Designing a small binder for a clostridial immunity protein

The site on this target, an Immunity protein 30 domain-containing protein from Clostridia, mixes greasy side chains with charged ones, and helices with loops. A binder has to cover nonpolar surface while leaving any polar group it buries with a partner to replace the lost water. Every structure and binding effect described here comes from computation, and none has been measured.

The target sequence, which may be one domain of the protein: MYKKDWLLNQIDDLVEFLAKVFLNQTTTEYLPENIVNSTSDELYNSLDRLICEKKINEAENLLFDKIEVQNPKHLAIAINFYGKLNKLPDETLEEANYSREEINQGLNDILDKFGIKIDLK

The starting design, a 70-residue minibinder: SNEELKYLKEYLESLEERNEAANKELFRLRKNAKTKEDYDRAQIVLKKILFLNTKITETEEQIEEVEAQQ

Structure prediction before any mutation:
């Protein structure tokens, strides 16, 4: 089993599970982008811009700096952020001085901040 | 006071135990969820986790405040 493909699939499975669970918290069938735009657009937009600019470490640092654990929409923003990163090719992550292992670690760190411990480690 | 601090720390431990139990249920659902009802249950459990984490954070801040008065 090639390690990188397995890790990509594990991250994708976790993001998909959490997105499905989180979307049931809304009264409508939102895409994750829709749920975040109404309450945290400055953070969401800043992260999206930084990803587009391939400044992934800066984006992750901003996420951890701004996240508020009492705000469930920040959880949605974080899940969306790591989901977007996990869709990037390994080459793109490497060019940004980042890695798929760091996606996994960052997502786990965010979940831990929100008190979610569903055996990622 | 020391008595207040002891009470808060015992309360915190209780919250953490309840959060751990809720996380075990969410983990079980992650491994086994297939139906809409499974995801409805998972959403309830997730809401409980987030509530407990908020109470944990609040209780930790109260402990820091009491300790800072000493």
């Amino acid at each position: 089993m090639y390690k990188k493909d397995w890790l990509l699939n594990q991250i994708d499975d976790l993001v998909e599970f959490l997105a499905k669970v989180f979307l049931n918290q809304t009264t409508t069938e939102y895409l994750p982008e829709n749920i975040v735009n109404s309450t945290s657009d400055e953070l969401y937009n800043s992260l999206d811009r930084l990803i587009c600019e391939k400044k992934i470490n800066e984006a992750e640092n901003l996420l951890f700096d701004k996240i508020e654990v009492q705000n469930p929409k920040h959880l949605a923003i974080a899940i969306n952020f790591y989901g977007k990163l996990n869709k990037l090719p390994d080459e793109t992550l490497e060019e940004a001085n980042y890695s798929r292992e760091e996606i996994n670690q960052g997502l786990n760190d965010i979940l831990d901040k929100f008190g979610i411990k569903i055996d990622l480690k | 006071s020391n008595e207040e601090l002891k009470y808060l720390k015992e309360y915190l431990e209780s919250l953490e135990e309840r959060n751990e139990a809720a996380n075990k249920e969410l983990f079980r659902l992650r491994k086994n969820a297939k139906t809409k009802e499974d995801y409805d249950r998972a959403q309830i459990v997730l809401k409980k986790i987030l509530f407990l984490n908020t109470k944990i954070t609040e209780t930790e801040e109260q402990i820091e405040e009491v300790e800072a008065q000493q």

The binder meets the target with two helices. Each mutant is made from the best design so far, called the parent, and compared with it. All substitutions are in the binder.

Mutant 1. Problem: N23, on helix 1, hydrogen-bonds to the backbone of target G115 and K117 and lies against I116 and K117. N53, on helix 2, bonds to the backbone of target K113 and touches F114 and G115. What do N23→K and N53→H do together? Solution: Predicted binding is greatly reduced, and the mutant cannot be placed on the target with confidence. Disrupted backbone hydrogen bonds are a likely cause, though the two substitutions cannot be judged separately here.

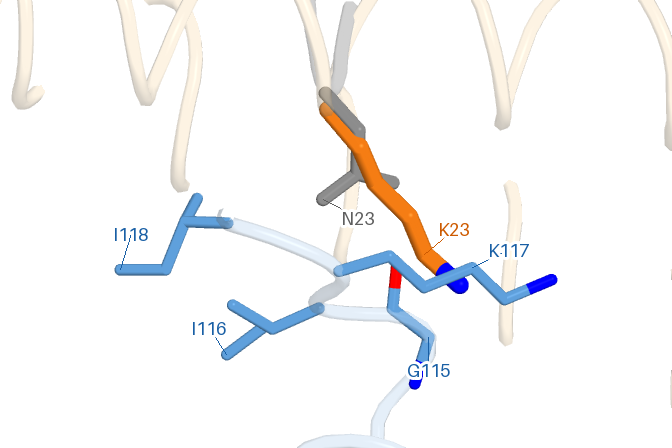
N23→K is overlaid on the parent's pose near target G115, I116, K117 and I118, with the old side chain gray, the new one orange and target residues blue. Throughout, dashed lines are the polar contacts of just the one model drawn; the text follows the consensus of the predictions, so the two can differ.

Mutant 2. Problem: L46, on helix 2, rests against target V21 and I116. How does L46→K fare? Solution: This is expected to be a much weaker binder, and it has no reliable pose. Lysine probably brings a charge into a nonpolar spot where nothing compensates for lost water.

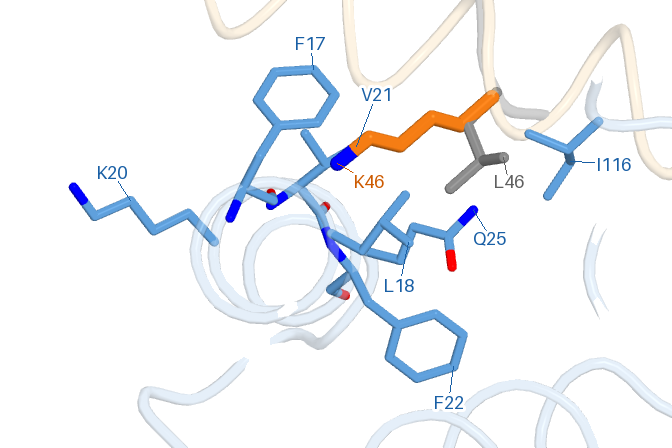
L46→K is overlaid on the parent's pose among target F17, V21, F22 and I116.

Mutant 3. Problem: K47, on helix 2, touches target Q25. What follows from K47→R, which keeps the positive charge? Solution: Predicted binding is reduced. The arginine makes no lasting contact with the target, so its broad, flat tip may suit this spot less well than lysine's slimmer one.

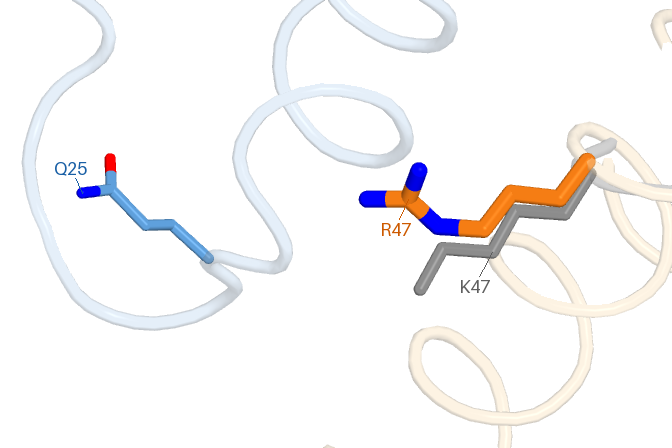
K47→R is shown beside target Q25.

Mutant 4. Problem: D40, on helix 2, only grazes target N24. What happens when D40→R reverses its charge? Solution: Predicted binding is essentially unchanged, and the parent stays. Arginine grazes N24 too, suggesting a position too peripheral for charge to matter much.

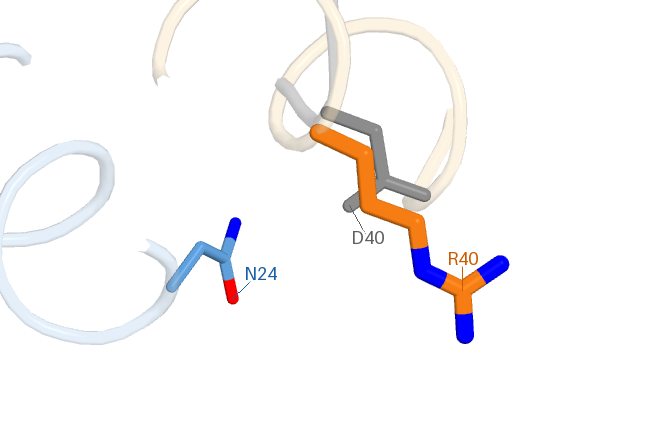
D40→R is shown beside target N24.

Mutant 5. Problem: L46→F offers an aromatic ring in place of the leucine that lies on target V21 and I116. What is the effect? Solution: A far weaker binder is expected, with no dependable placement. Phenylalanine is nonpolar but probably too bulky or rigid here. Taken with the lysine result, this suggests that both shape and polarity count.

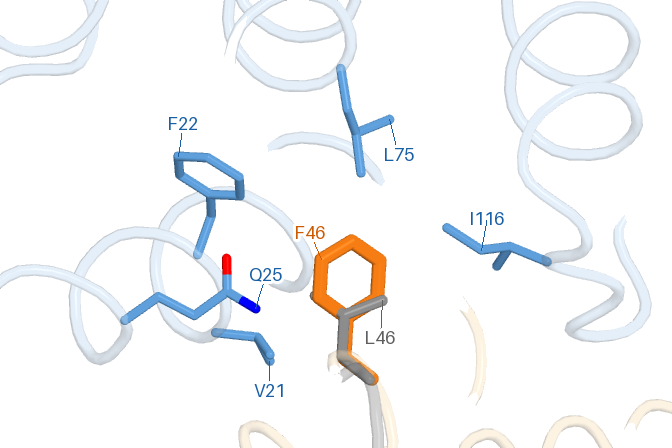
L46→F is overlaid on the parent's pose near target V21, F22, L75 and I116.

Mutant 6. Problem: L50, a turn further along helix 2, contacts target L75 and F114. What does L50→E do? Solution: Predicted binding is sharply reduced, and the pose becomes uncertain. A carboxylate is costly to strip of water, and these nonpolar neighbors presumably give little in return.

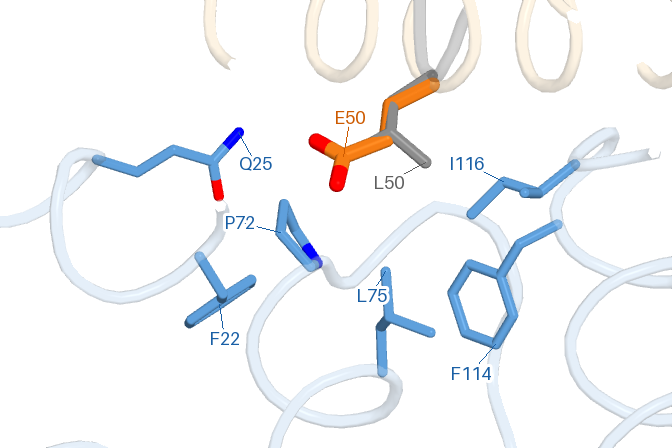
L50→E is overlaid on the parent's pose near target F22, L75, F114 and I116.

Mutant 7. Problem: N23→I puts a branched hydrocarbon where asparagine bonds to the backbone of target G115 and K117, next to I116. How does it compare? Solution: The mutant is expected to bind far more weakly, and no trustworthy pose emerges. An isoleucine side chain cannot form hydrogen bonds, so it would likely cover the loop's backbone without satisfying it.

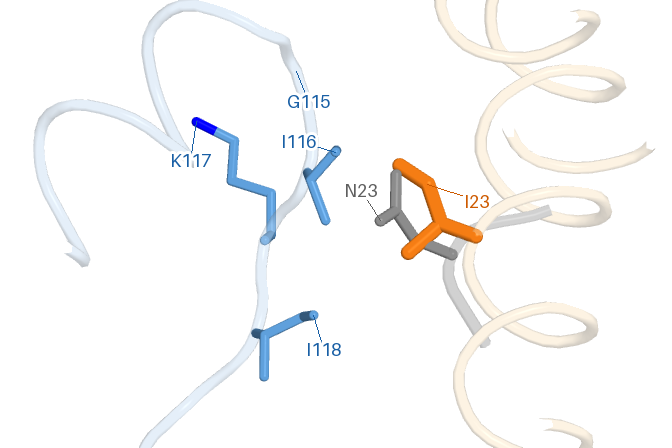
N23→I is shown with target G115, I116, K117 and I118.

Mutant 8. Problem: Q43, on helix 2, bonds to the backbone of target V21 and N24 and touches N24 and Q25. T57, on the same helix, has no consistent target contact. What comes of Q43→R with T57→V? Solution: Predicted binding is improved, and both substitutions pass into the new parent. R43 lies against target V21, while V57 just brushes V69. Extra nonpolar contact may help, but the glutamine's hydrogen bonds are gone in this model, and neither substitution can be credited alone.

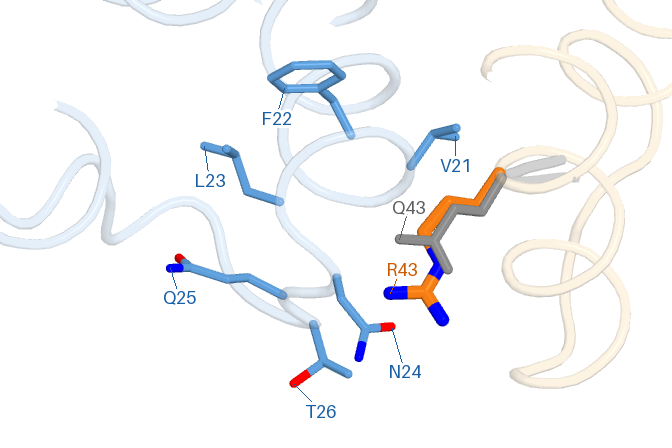
Q43→R is shown with target V21, F22, N24 and Q25.

Mutant 9. Problem: Y39, on helix 2, covers target F17, K20 and V21. What does the larger ring system of Y39→W bring? Solution: Predicted binding stays about level, so tyrosine remains. Tryptophan touches the same residues, and either aromatic side chain seems able to cover this patch.

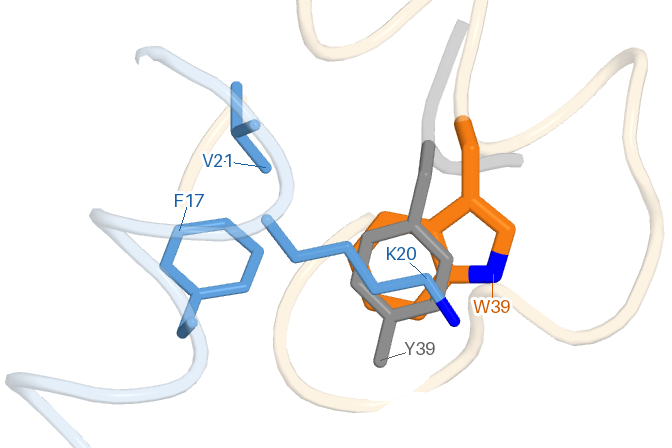
Y39→W is shown with target F17, K20 and V21.

Mutant 10. Problem: N19, on helix 1, hydrogen-bonds to the backbone of target G115. How does the similarly shaped aspartate of N19→D behave? Solution: A weaker binder is expected. D19 hardly reaches G115, and binder I49 loses its contact with that glycine, although binder R30 gains one with target I118. Asparagine can donate a hydrogen bond to a backbone carbonyl and charged aspartate cannot, which may explain the loss.

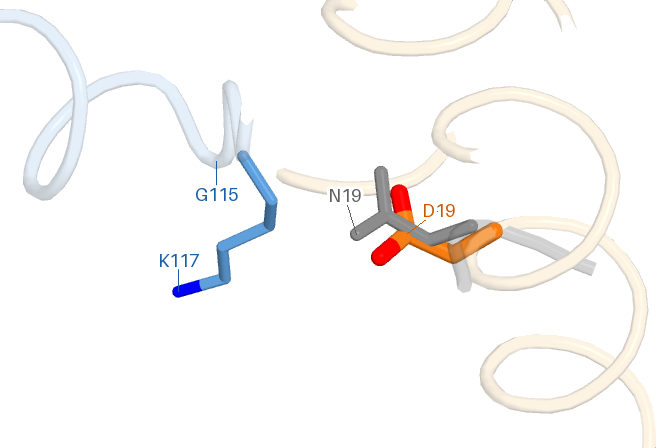
N19→D is shown with target G115 and K117.

Mutant 11. Problem: N53 bonds to the backbone of target K113 and sits against F114 and G115. What is the result of N53→L? Solution: Predicted binding is much reduced, with no confident placement. Leucine is close to asparagine in size, so the missing amide and its hydrogen bond are the likely cause.

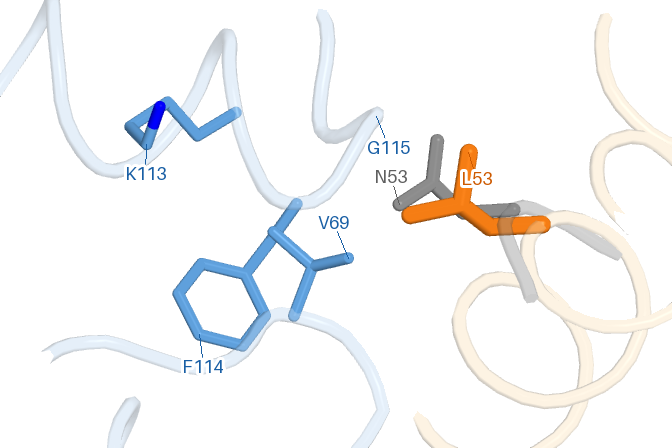
N53→L is shown with target V69, K113, F114 and G115.

Mutant 12. Problem: L26, on helix 1, contacts target F17 and I118. What if L26→F accompanies N53→L, which again replaces the partner of the target's K113 backbone? Solution: This too is expected to be a far weaker binder, without a reliable pose. N53→L causes a large predicted loss by itself, so we learn only that L26→F does not rescue it.

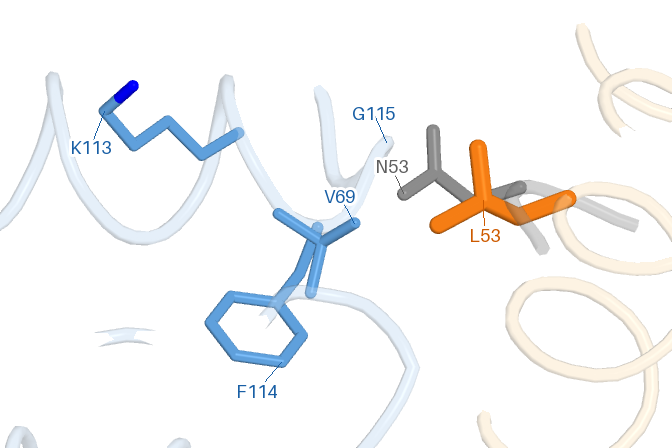
N53→L is shown in the double mutant with target V69, K113, F114 and G115.

Mutant 13. Problem: F27, on helix 1, lies against target I118 and D119. What does F27→K do? Solution: A stronger binder is expected, and it becomes the parent. K27 keeps the I118 contact but not the one with D119, and binder Y39 loses touch with target V21. Lysine's hydrocarbon stem may supply enough packing while its charge suits the nearby acidic D119, though no salt bridge appears.

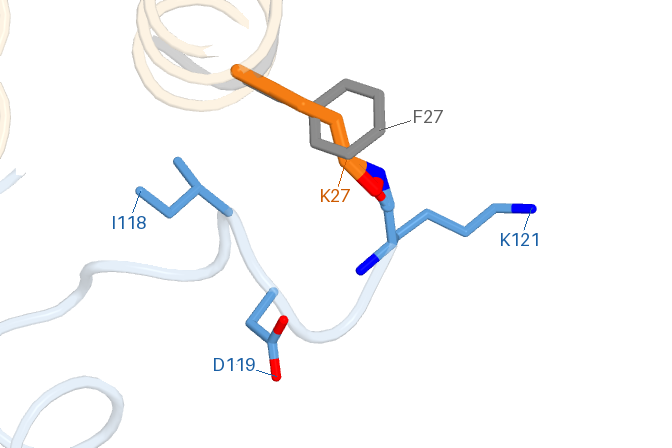
F27→K is shown with target I118, D119 and K121.

Mutant 14. Problem: I49, on helix 2, fits against target G115 and I116. How does the unbranched methionine of I49→M fare? Solution: Predicted binding is reduced. M49 touches only I116, and binder N23 no longer lies against that residue. Isoleucine's compact branch probably fits the loop better and helps seat its neighbors.

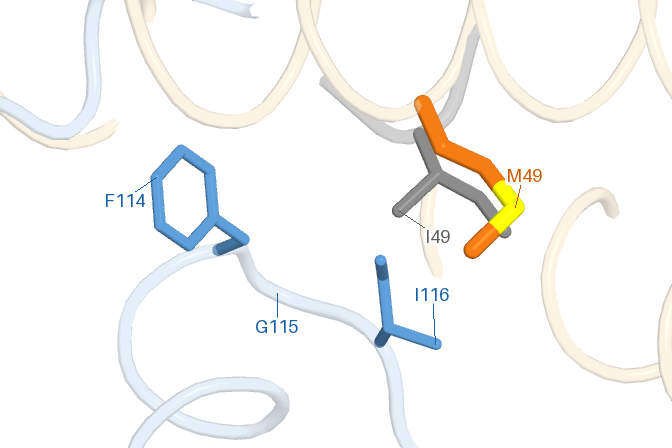
I49→M is shown with target F114, G115 and I116.

Mutant 15. Problem: The parent's K27 rests on target I118. What changes with K27→R? Solution: There is no appreciable change in predicted binding, and lysine is kept. R27 holds the I118 contact and bonds to the backbone of target K117, while binder L50 reaches target I116. These additions bring no clear gain, and either long, positive side chain appears to serve.

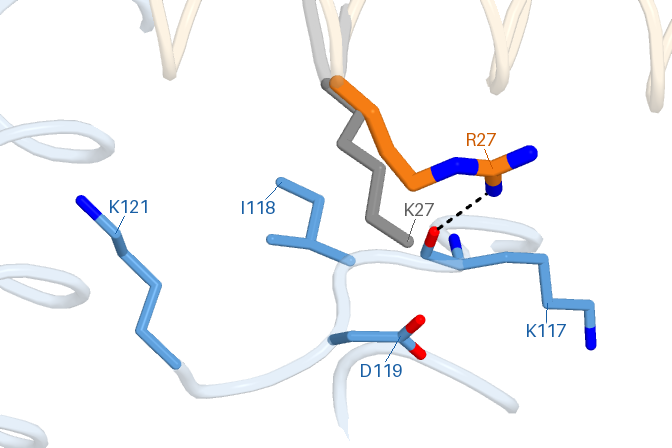
K27→R is shown with target K117, I118, D119 and K121.

Mutant 16. Problem: In the current parent, R43 only skims target V21. What does R43→F do? Solution: Predicted binding is roughly unchanged, so arginine stays. F43 contacts target V21, F22 and Q25. Elsewhere, binder K27 reaches target L120, binder R30 bonds to the backbone of target I118, and binder Y39 regains target V21. The richer contacts do not explain the flat result.

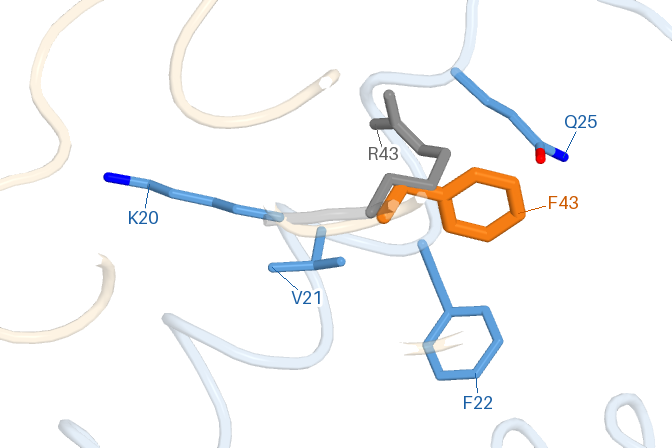
R43→F is shown with target K20, V21, F22 and Q25.

Mutant 17. Problem: L26 lies on target F17 and I118, and Y39 on target F17 and K20. What follows from L26→E with Y39→H? Solution: The mutant is expected to be a much weaker binder, and its placement is uncertain. Both substitutions put more polar groups beside target F17, a plausible cause, but their separate shares are unknown.

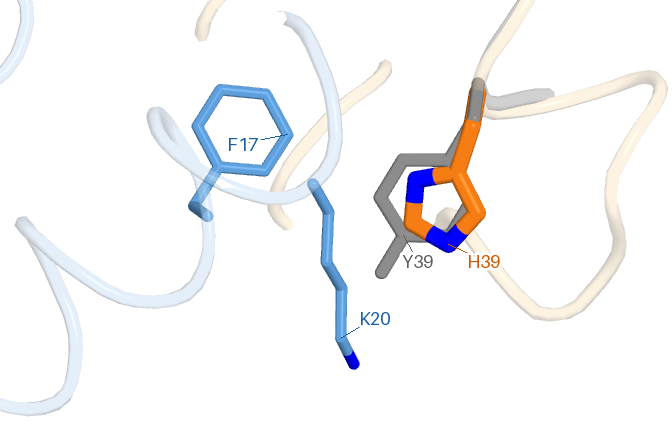
Y39→H is overlaid on the parent's pose beside target F17 and K20.

Mutant 18. Problem: N23→F sets an aromatic ring where asparagine bonds to the backbone of target G115 and K117. How does it do? Solution: Predicted binding is heavily reduced, with no dependable pose. Like isoleucine and lysine, phenylalanine lacks the short amide that can both donate and accept hydrogen bonds, which this loop seems to need.

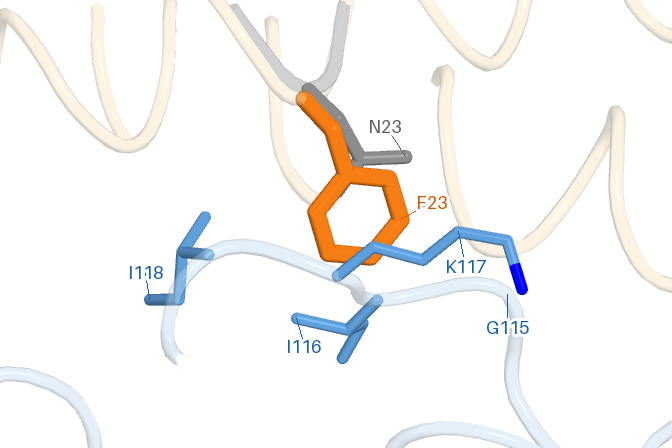
N23→F is overlaid on the parent's pose near target G115, I116, K117 and I118.

Mutant 19. Problem: R18, on helix 1, makes no persistent contact with the target. What is the effect of R18→Q? Solution: Predicted binding is improved, and the substitution is kept. Q18 has no regular target contact either, so the contacts leave this gain unexplained.

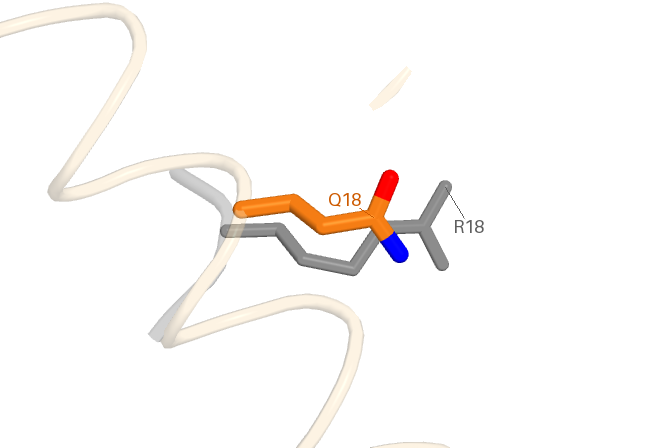
R18→Q is shown with no target residue close enough to be drawn.

The best design carries R18→Q, F27→K, Q43→R and T57→V, and is expected to be a far stronger binder than the starting design. Its interface is predicted with confidence, and in this model R43 bonds to the backbone of target V21 and touches V21 and N24.

The final sequence: SNEELKYLKEYLESLEEQNEAANKELKRLRKNAKTKEDYDRARIVLKKILFLNTKIVETEEQIEEVEAQQ

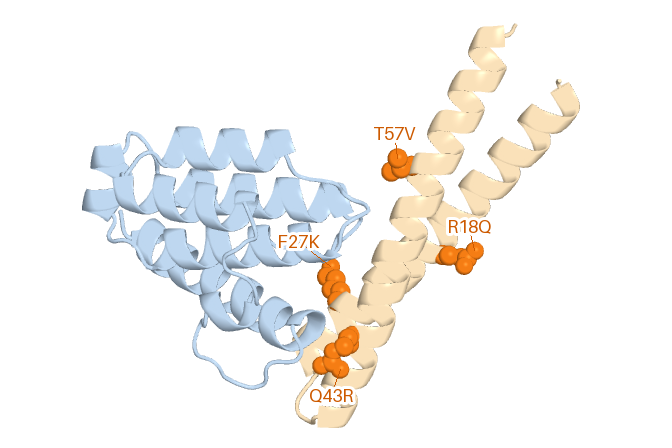
The whole final complex is shown with the target pale blue, the binder pale orange and the side chains that differ from the start as orange spheres.

What does this target want from a binder? The predictions favor asparagines at binder positions 19, 23 and 53, hydrogen-bonding to the target backbone at K113, G115 and K117. Beside them they favor aliphatic side chains: binder L46 on target V21, F22 and I116, binder I49 on target G115 and I116, and binder L50 on target L75 and F114. Binder L26 and R30 help cover target F17, though neither is varied alone.

There is more freedom around this core. Binder position 39 takes tyrosine or tryptophan, 43 takes arginine or phenylalanine, and 40 takes either charge. Position 27 favors a long, positive side chain over phenylalanine, and 47 favors lysine over arginine. The predictions argue against nonpolar replacements for binder N23 or N53, aspartate at 19, charge at 46 or 50, an aromatic ring at 46 and methionine at 49.